# Redesigning a minibinder against a Massilia head-tail adaptor protein

The target was the head-tail adaptor protein from Massilia.

Target sequence: MMNDRITLQRREAGEDRIGQPTQTWVDLAAVWAHVKFQTGAEAIRANAETSVVKASIRIRARQDVDAGMRAKFKTWLFEIKAPPLPDDRDPRFMFLVCEAVK

Starting binder sequence: MSEEEKKDIKRLRELLSELYKEGLSEEEIKKIVEEFLEVAKKLVKSKKLKDMYESAKTIINFAFKPGYKMTKYDLLNLQDALEDFIKEIEKEKQ

Predicted structure:
């Protein structure tokens, strides 16, 4: 069951009004999702990146999402770290492996 | 659960059934989901349902914003959102 909303973003190269190169994040879609943060016990275990917040985000399967894109959820901004993984229980859905940027 | 609430839940289920029909135009989809939000608004009392309502509204608004071309993923996304939303409404109302 999903009851969250995320906004998927991809990077797009462009130029400003005076022709200077830009790289901006553009919204790909607002998506119904289930966001599961790494548990407190998992977050307490020591590793080199204990300040890094991790999440698994379940969404309807789609082919236009890949590693390097971002997912915004509430005040969180997540980077998608790996190619999406099919949900073995229901392959109509997939999981995004995410780490918080901010 | 009041008779008014029973009628509203029945209407939500009818609208979702319509959303699953094949061959819908974007305008037909828009009319269905906008009515869904209007009816559902009357039923959302808990914080969880209010959050789900705002999430569904945001997804709908994105799908129909000027300049955006709706994809097959958007329709599936709307169907999933509205079904989960109705299920939660029904769960809370018994």
């Amino acid at each position: 069951m999903m009851n969250d909303r995320i906004t998927l973003q991809r990077r797009e190269a462009g130029e400003d009004r005076i022709g200077q190169p830009t790289q901006t994040w553009v919204d790909l879609a607002a998506v119904w999702a289930h966001v599961k943060f790494q548990t407190g016990a998992e977050a307490i275990r020591a590793n080199a990146e204990t300040s890094v917040v991790k999440a698994s985000i379940r969404i309807r399967a789609r082919q236009d999402v890949d590693a390097g894109m971002r997912a915004k959820f509430k005040t969180w901004l997540f980077e998608i770290k790996a190619p999406p993984l099919p949900d073995d229980r229901d392959p109509r859905f997939m999981f995004l492996v995410c780490e918080a940027v901010k | 659960m009041s008779e008014e609430e029973k009628k509203d839940i029945k209407r939500l289920r009818e609208l979702l059934s319509e959303l699953y029909k094949e061959g819908l135009s974007e305008e037909e989809i828009k009319k269905i989901v906008e009515e869904f939000l209007e009816v559902a608004k009357k039923l959302v009392k808990s914080k969880k349902l209010k959050d789900m309502y705002e999430s569904a509204k945001t997804i709908i608004n994105f799908a129909f914003k000027p300049g955006y071309k709706m994809t097959k993923y958007d329709l599936l996304n709307l169907q999933d959102a509205l079904e989960d939303f109705i299920k939660e409404i029904e769960k809370e109302k018994q």

All structures and binding outcomes here were computed, not measured.

## Trial 1: D51→N and T58→W

On binder helix 3, D51 had no steady target contact, while T58 rested against target R5. In this variant, the predicted interaction was strengthened, and it became the baseline.

N51 hydrogen-bonded to target N3 and R5, and W58 spread across target R5, I6, A30 and V31, although binder M52 and I59 lost some packing. The new bonds, the broad ring or both may have helped.

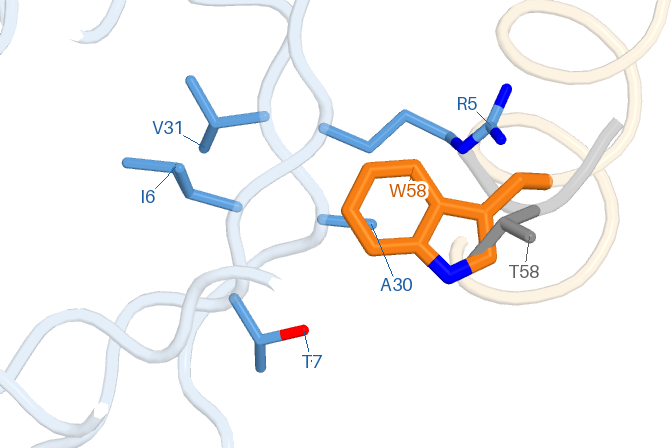
T58→W beside target R5, I6, A30 and V31, with the old side chain gray, the new one orange and target residues blue. Only one of the repeated predictions is pictured each time, with dashes for its possible hydrogen bonds; the text goes by what most predictions agree on, which may be fewer bonds.

## Trial 2: N77→F and A81→T

On binder helix 4, N77 hydrogen-bonded to the target backbone at A30 and W32, and A81 touched W32. Against the baseline, predicted binding was far weaker.

The binder sat differently, with F77 against target M2, W32 and F93, and T81 lacking a steady partner. Phenylalanine's side chain cannot hydrogen-bond to the target strand, which may explain the shift.

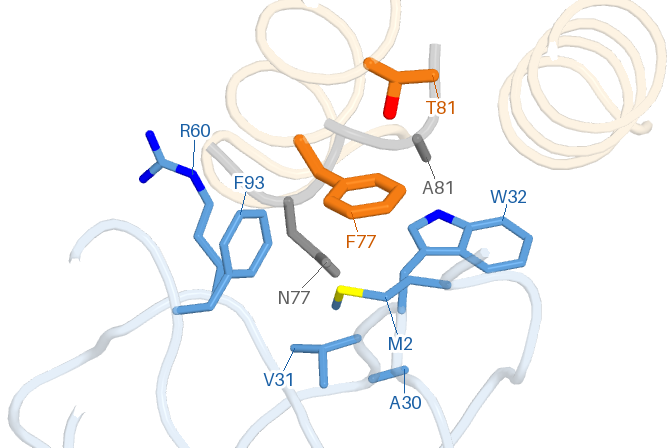
N77→F and A81→T near target M2, A30, W32 and F93.

## Trial 3: F62→N and D84→W

This trial examined binder F62, which lay along target strand residues D27 to A30, and binder D84, which touched target M1 and hydrogen-bonded to W32. Predicted binding was greatly diminished.

No reliable pose emerged. Losing either the ring's packing or the aspartate's hydrogen bond could have been responsible.

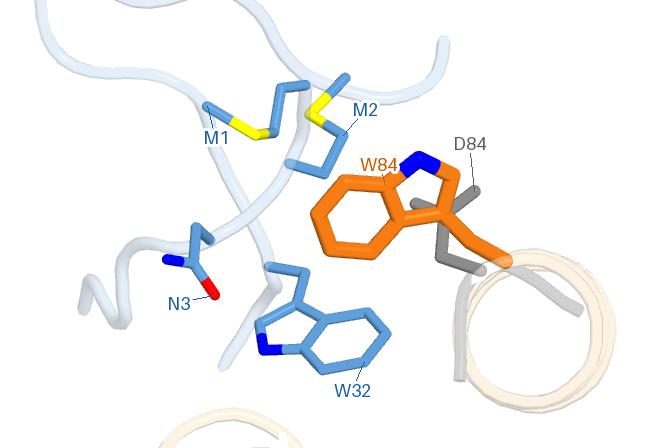
D84→W near target M1, M2, N3 and W32.

## Trial 4: F62→L and Y73→Q

Binder F62 covered target D27 to A30, while binder Y73 leaned on target loop residues R62 and D64 and hydrogen-bonded to Q63's backbone. With these mutations, predicted affinity fell sharply.

The binder could not be placed confidently. Smaller side chains probably could not replace one or both aromatic rings.

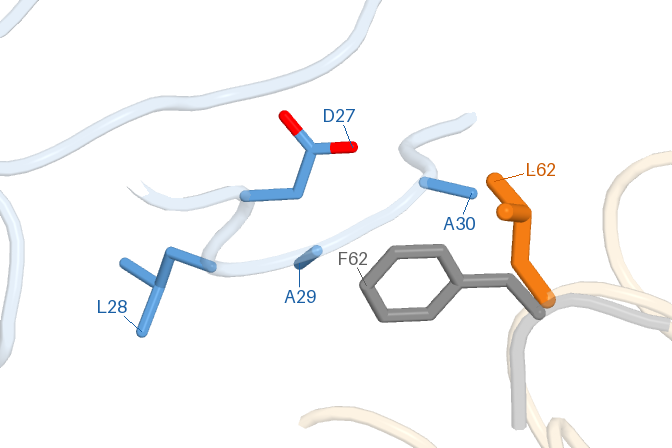
F62→L laid onto the baseline pose, beside target D27 to A30.

## Trial 5: N51→W and F62→I

Binder N51 hydrogen-bonded to target N3 and R5, and binder F62 spanned target D27 to A30. In this variant, the modelled interaction was greatly weakened.

W51 merely rested on target R5, and I62 reached only target A30. Binder M52 and W58 also lost packing, though N77 gained some against target W32. The missing bonds and reduced strand coverage were both plausible causes.

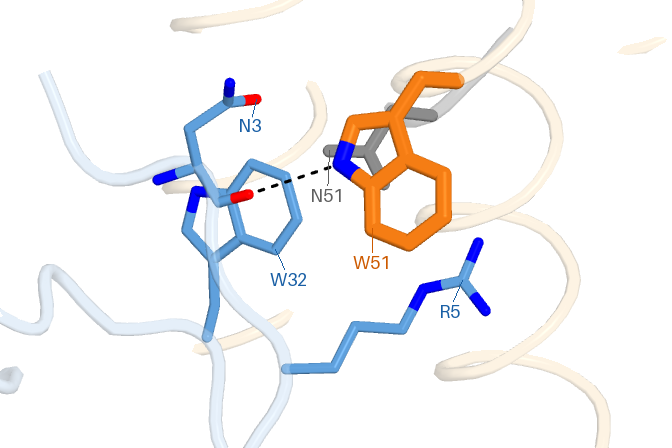
N51→W beside target N3, R5 and W32.

## Trial 6: I59→Y and D80→M

Binder I59 only grazed target A30 and W32, while binder D80 formed a salt bridge with target R60 and touched F93. Compared with the baseline, computed binding was far weaker.

The pose was uncertain. Methionine lacks the charge to pair with arginine, and tyrosine may have crowded the interface.

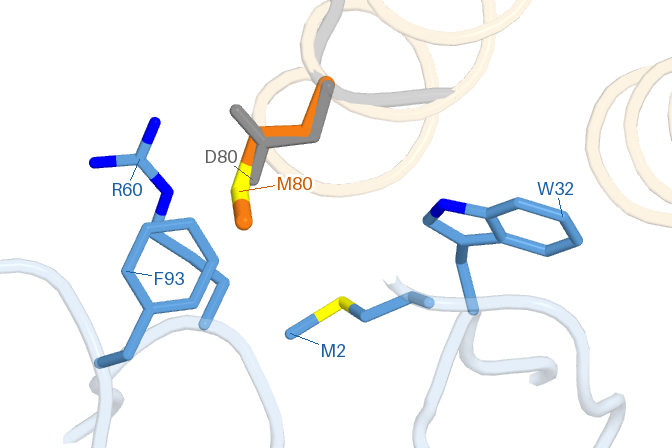
D80→M laid onto the baseline pose, near target R60 and F93.

## Trial 7: Y73→L and D74→Y

Next came binder Y73, which engaged the target loop from R62 to D64, and its neighbour D74, which brushed target A29. The mutations severely diminished predicted binding.

No convincing arrangement appeared. Leucine has neither tyrosine's ring nor its hydroxyl, and a tyrosine one position along apparently did not compensate.

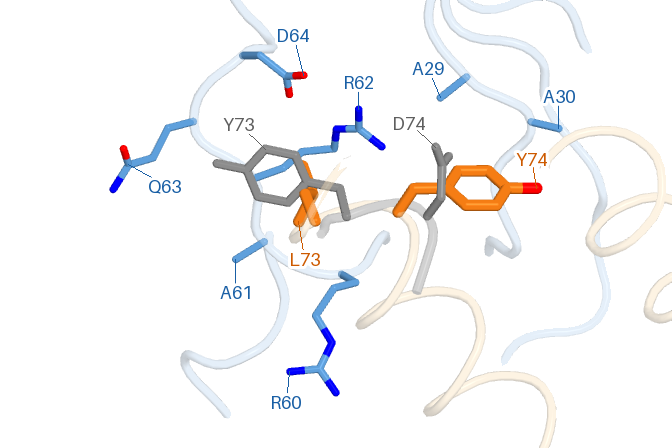
Y73→L and D74→Y laid onto the baseline pose, near target A29 and R62 to D64.

## Trial 8: S55→N and W58→G

Binder S55 touched target R5 and W32, and binder W58 covered target R5, I6, A30 and V31. With these mutations, predicted affinity rose, and the variant became the baseline.

N55 hydrogen-bonded to target N3's backbone and packed against D4 and R5, while G58 hardly reached the target. Binder N51 lost its hydrogen bonds, but M52 regained target N3, and I59 regained target R5 and A30. Removing the bulky ring may have let helix 3 settle better, though the asparagine could equally have driven the gain.

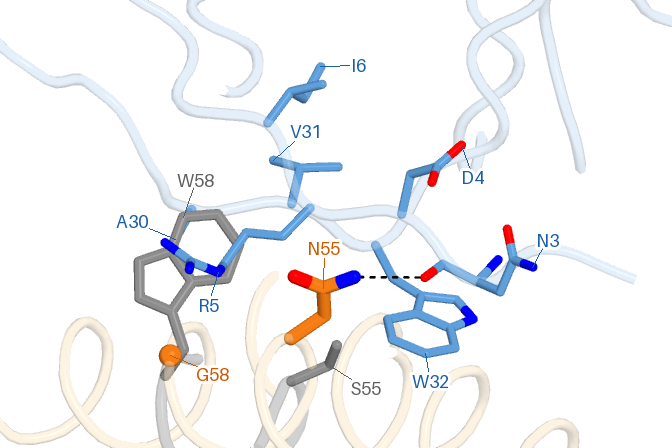
S55→N and W58→G near target N3, D4, R5, A30 and W32.

## Trial 9: F62→M and Y73→N

Binder F62 still lay along target D27 to A30, and binder Y73 against target R62 to D64. Relative to the new baseline, predicted binding was much weaker.

There was no dependable pose. Flexible methionine and short asparagine probably lacked the flat surface that one or both sites favored.

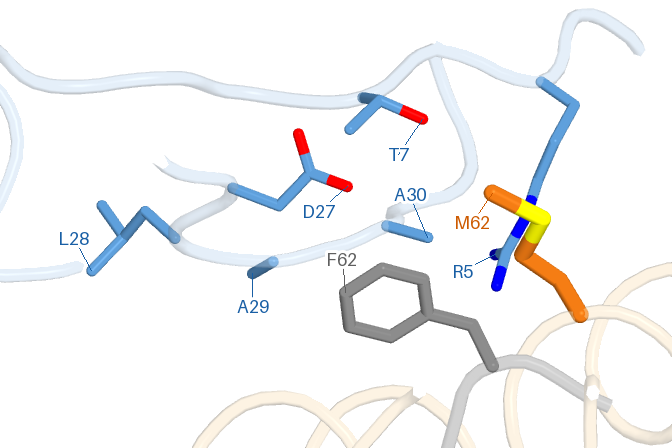
F62→M near target R5, T7 and D27 to A30.

## Trial 10: I59→V and E88→M

Binder I59 nestled against target R5, A30, V31 and W32, while binder E88 skimmed target M1. In this variant, the predicted interaction was roughly preserved, and the baseline stayed.

V59 kept only target R5 and W32, and M88 packed against target M1. A small loss and gain may have cancelled, or neither mattered much.

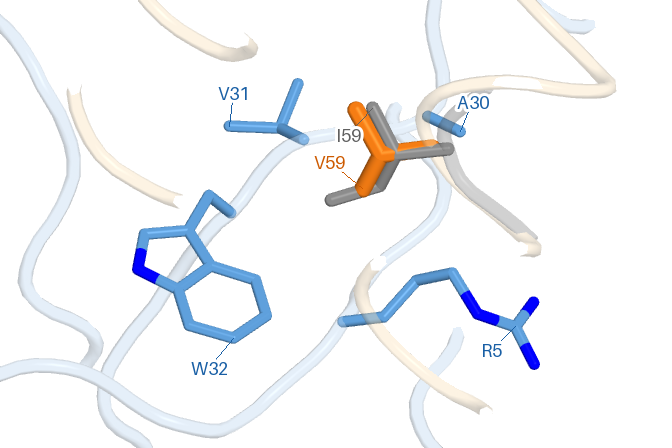
I59→V beside target R5, A30, V31 and W32.

## Trial 11: A81→F and E88→Y

This trial examined helix 4, where binder A81 touched target W32 and binder E88 grazed target M1. Modelled binding was diminished.

F81 still met target W32, and Y88 packed against M1 and hydrogen-bonded to its backbone, but binder N55 lost contact with target D4. The added bulk may have nudged the binder out of its best fit.

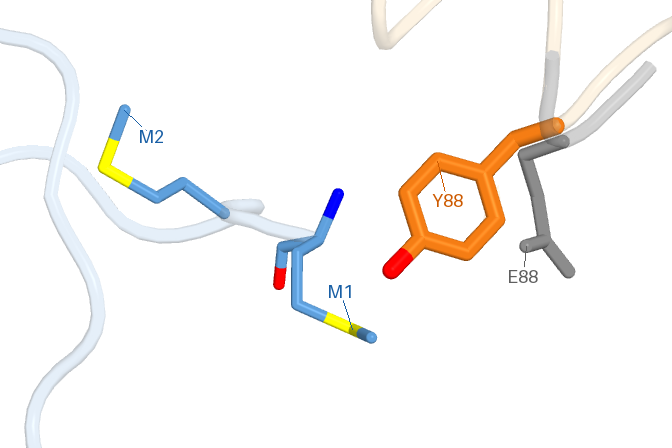
E88→Y beside target M1 and M2.

## Trial 12: F62→L and E88→R

Binder F62 spanned target D27 to A30, whereas binder E88 scarcely met target M1. With these mutations, expected affinity fell steeply.

L62 reached only target A30, and R88 made no lasting contact. Lost strand coverage seemed the likelier cause, although the charge reversal could also have contributed.

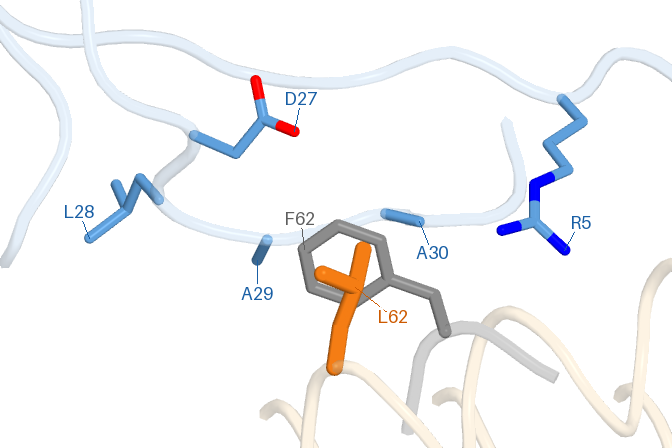
F62→L near target R5 and D27 to A30.

## Trial 13: Y73→I and A81→P

Binder Y73 held the target loop at R62 to D64, and binder A81 sat against target W32. In this variant, the computed interaction was severely weakened.

The binder's placement was unresolved. Isoleucine cannot supply tyrosine's side-chain hydrogen bond, and proline may have distorted helix 4.

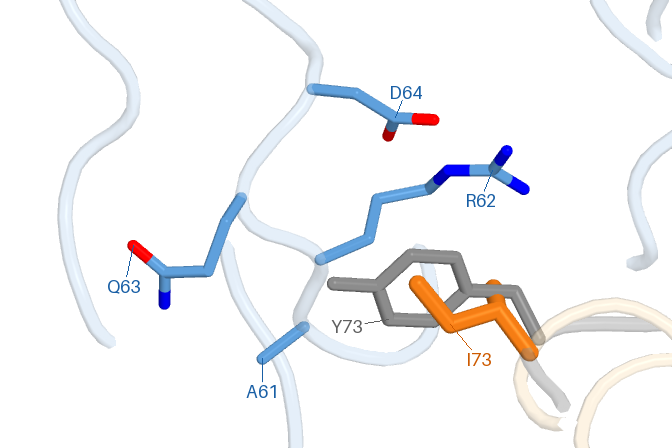
Y73→I laid onto the baseline pose, beside target A61 to D64.

## Trial 14: F62→H and L76→K

Binder F62 rested on target D27 to A30, and binder L76 on target R60. Against the baseline, modelled binding was far weaker.

No trustworthy pose resulted. Histidine may have been too small or polar for the strand, and lysine may have repelled target R60.

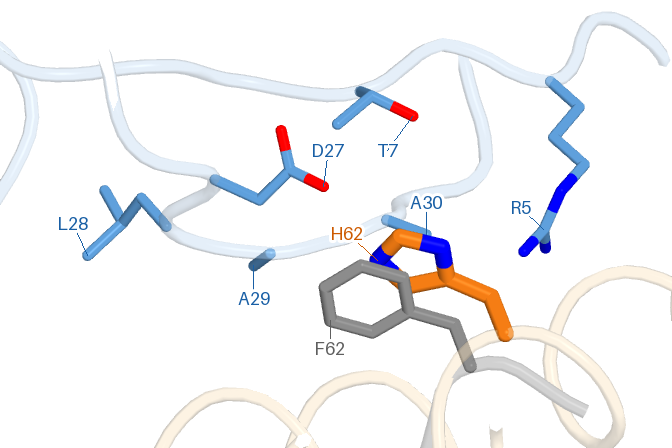
F62→H near target R5, T7 and D27 to A30.

## Trial 15: E54→P and F62→G

Here the mutations replaced binder E54, which brushed target R5, and binder F62, which covered target D27 to A30. They greatly diminished predicted binding.

The complex had no well-defined arrangement. Glycine removed the ring entirely, and both proline and glycine could have destabilized helix 3.

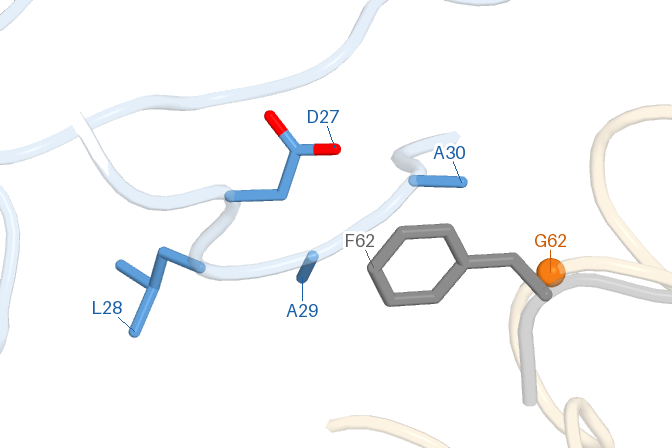
F62→G laid onto the baseline pose, beside target D27 to A30.

## Trial 16: E54→M and I59→L

Binder E54 lightly touched target R5, while binder I59 fitted against target R5, A30, V31 and W32. With these mutations, computed affinity dropped sharply.

There were no reliable contacts to explain this. Leucine matches isoleucine in size but branches differently, so shape may have mattered, as might losing the negative charge near target R5.

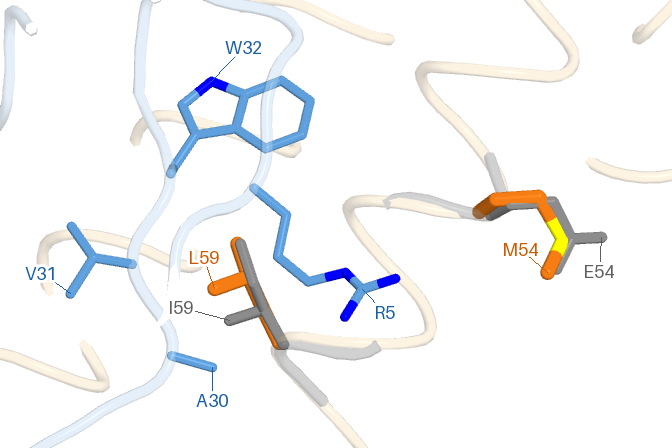
I59→L and E54→M laid onto the baseline pose, near target R5 and A30 to W32.

## Trial 17: I59→M and D80→E

Binder I59 contacted target R5 and A30 to W32, and binder D80 paired with target R60. In this variant, the predicted interaction was greatly weakened.

The pose remained uncertain. Both mutations kept the original chemical character, suggesting that length or shape mattered at one or both positions.

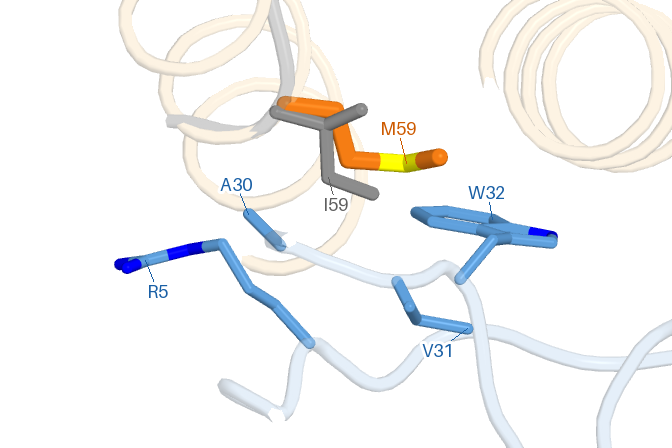
I59→M laid onto the baseline pose, beside target R5 and A30 to W32.

## Trial 18: A56→L and E88→I

Binder A56 and E88 made only glancing contact with target W32 and M1, respectively. Compared with the baseline, predicted binding was about equivalent, so neither mutation was kept.

L56 still only grazed target W32, while I88 packed against target M1. Both positions appeared peripheral.

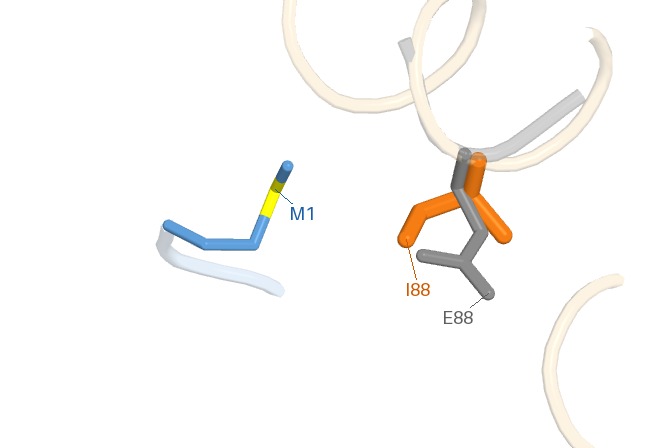
E88→I beside target M1.

## The final design

The best design came from trial 8 and carried D51→N, S55→N and T58→G relative to the start. It was predicted to bind far better than the starting binder, with a confidently modelled interface.

Final sequence: MSEEEKKDIKRLRELLSELYKEGLSEEEIKKIVEEFLEVAKKLVKSKKLKNMYENAKGIINFAFKPGYKMTKYDLLNLQDALEDFIKEIEKEKQ

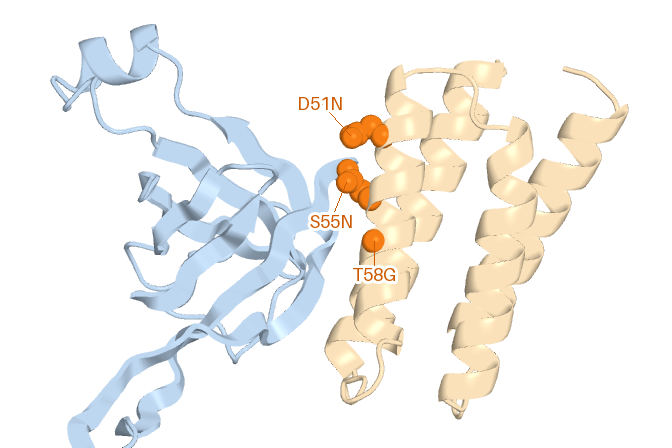
The final complex, with the target pale blue, the binder pale orange and side chains that differ from the start as orange spheres.

## What this target wants from a binder

On binder helix 3, the predictions favor phenylalanine at 62 along target D27 to A30, and a beta-branched residue at 59, isoleucine or perhaps valine, against target R5 and W32. They also favor asparagine at 55, bonded to target N3's backbone, together with glycine at 58 and M52 packing against target N3 and W32.

On helix 4, they favor keeping Y73 against the target loop, N77 hydrogen-bonded to the target strand, and nonpolar L76 and acidic D80 beside target R60. Small A81 and hydrogen-bonding D84 complete the fit around target W32.

The predictions argue against replacing the rings at binder positions 62 and 73, putting proline in these helices, or trading polar anchors for hydrophobic bulk. Extra packing on target M1 brought no evident benefit. Because mutations always came in pairs, each single-position preference remains an inference.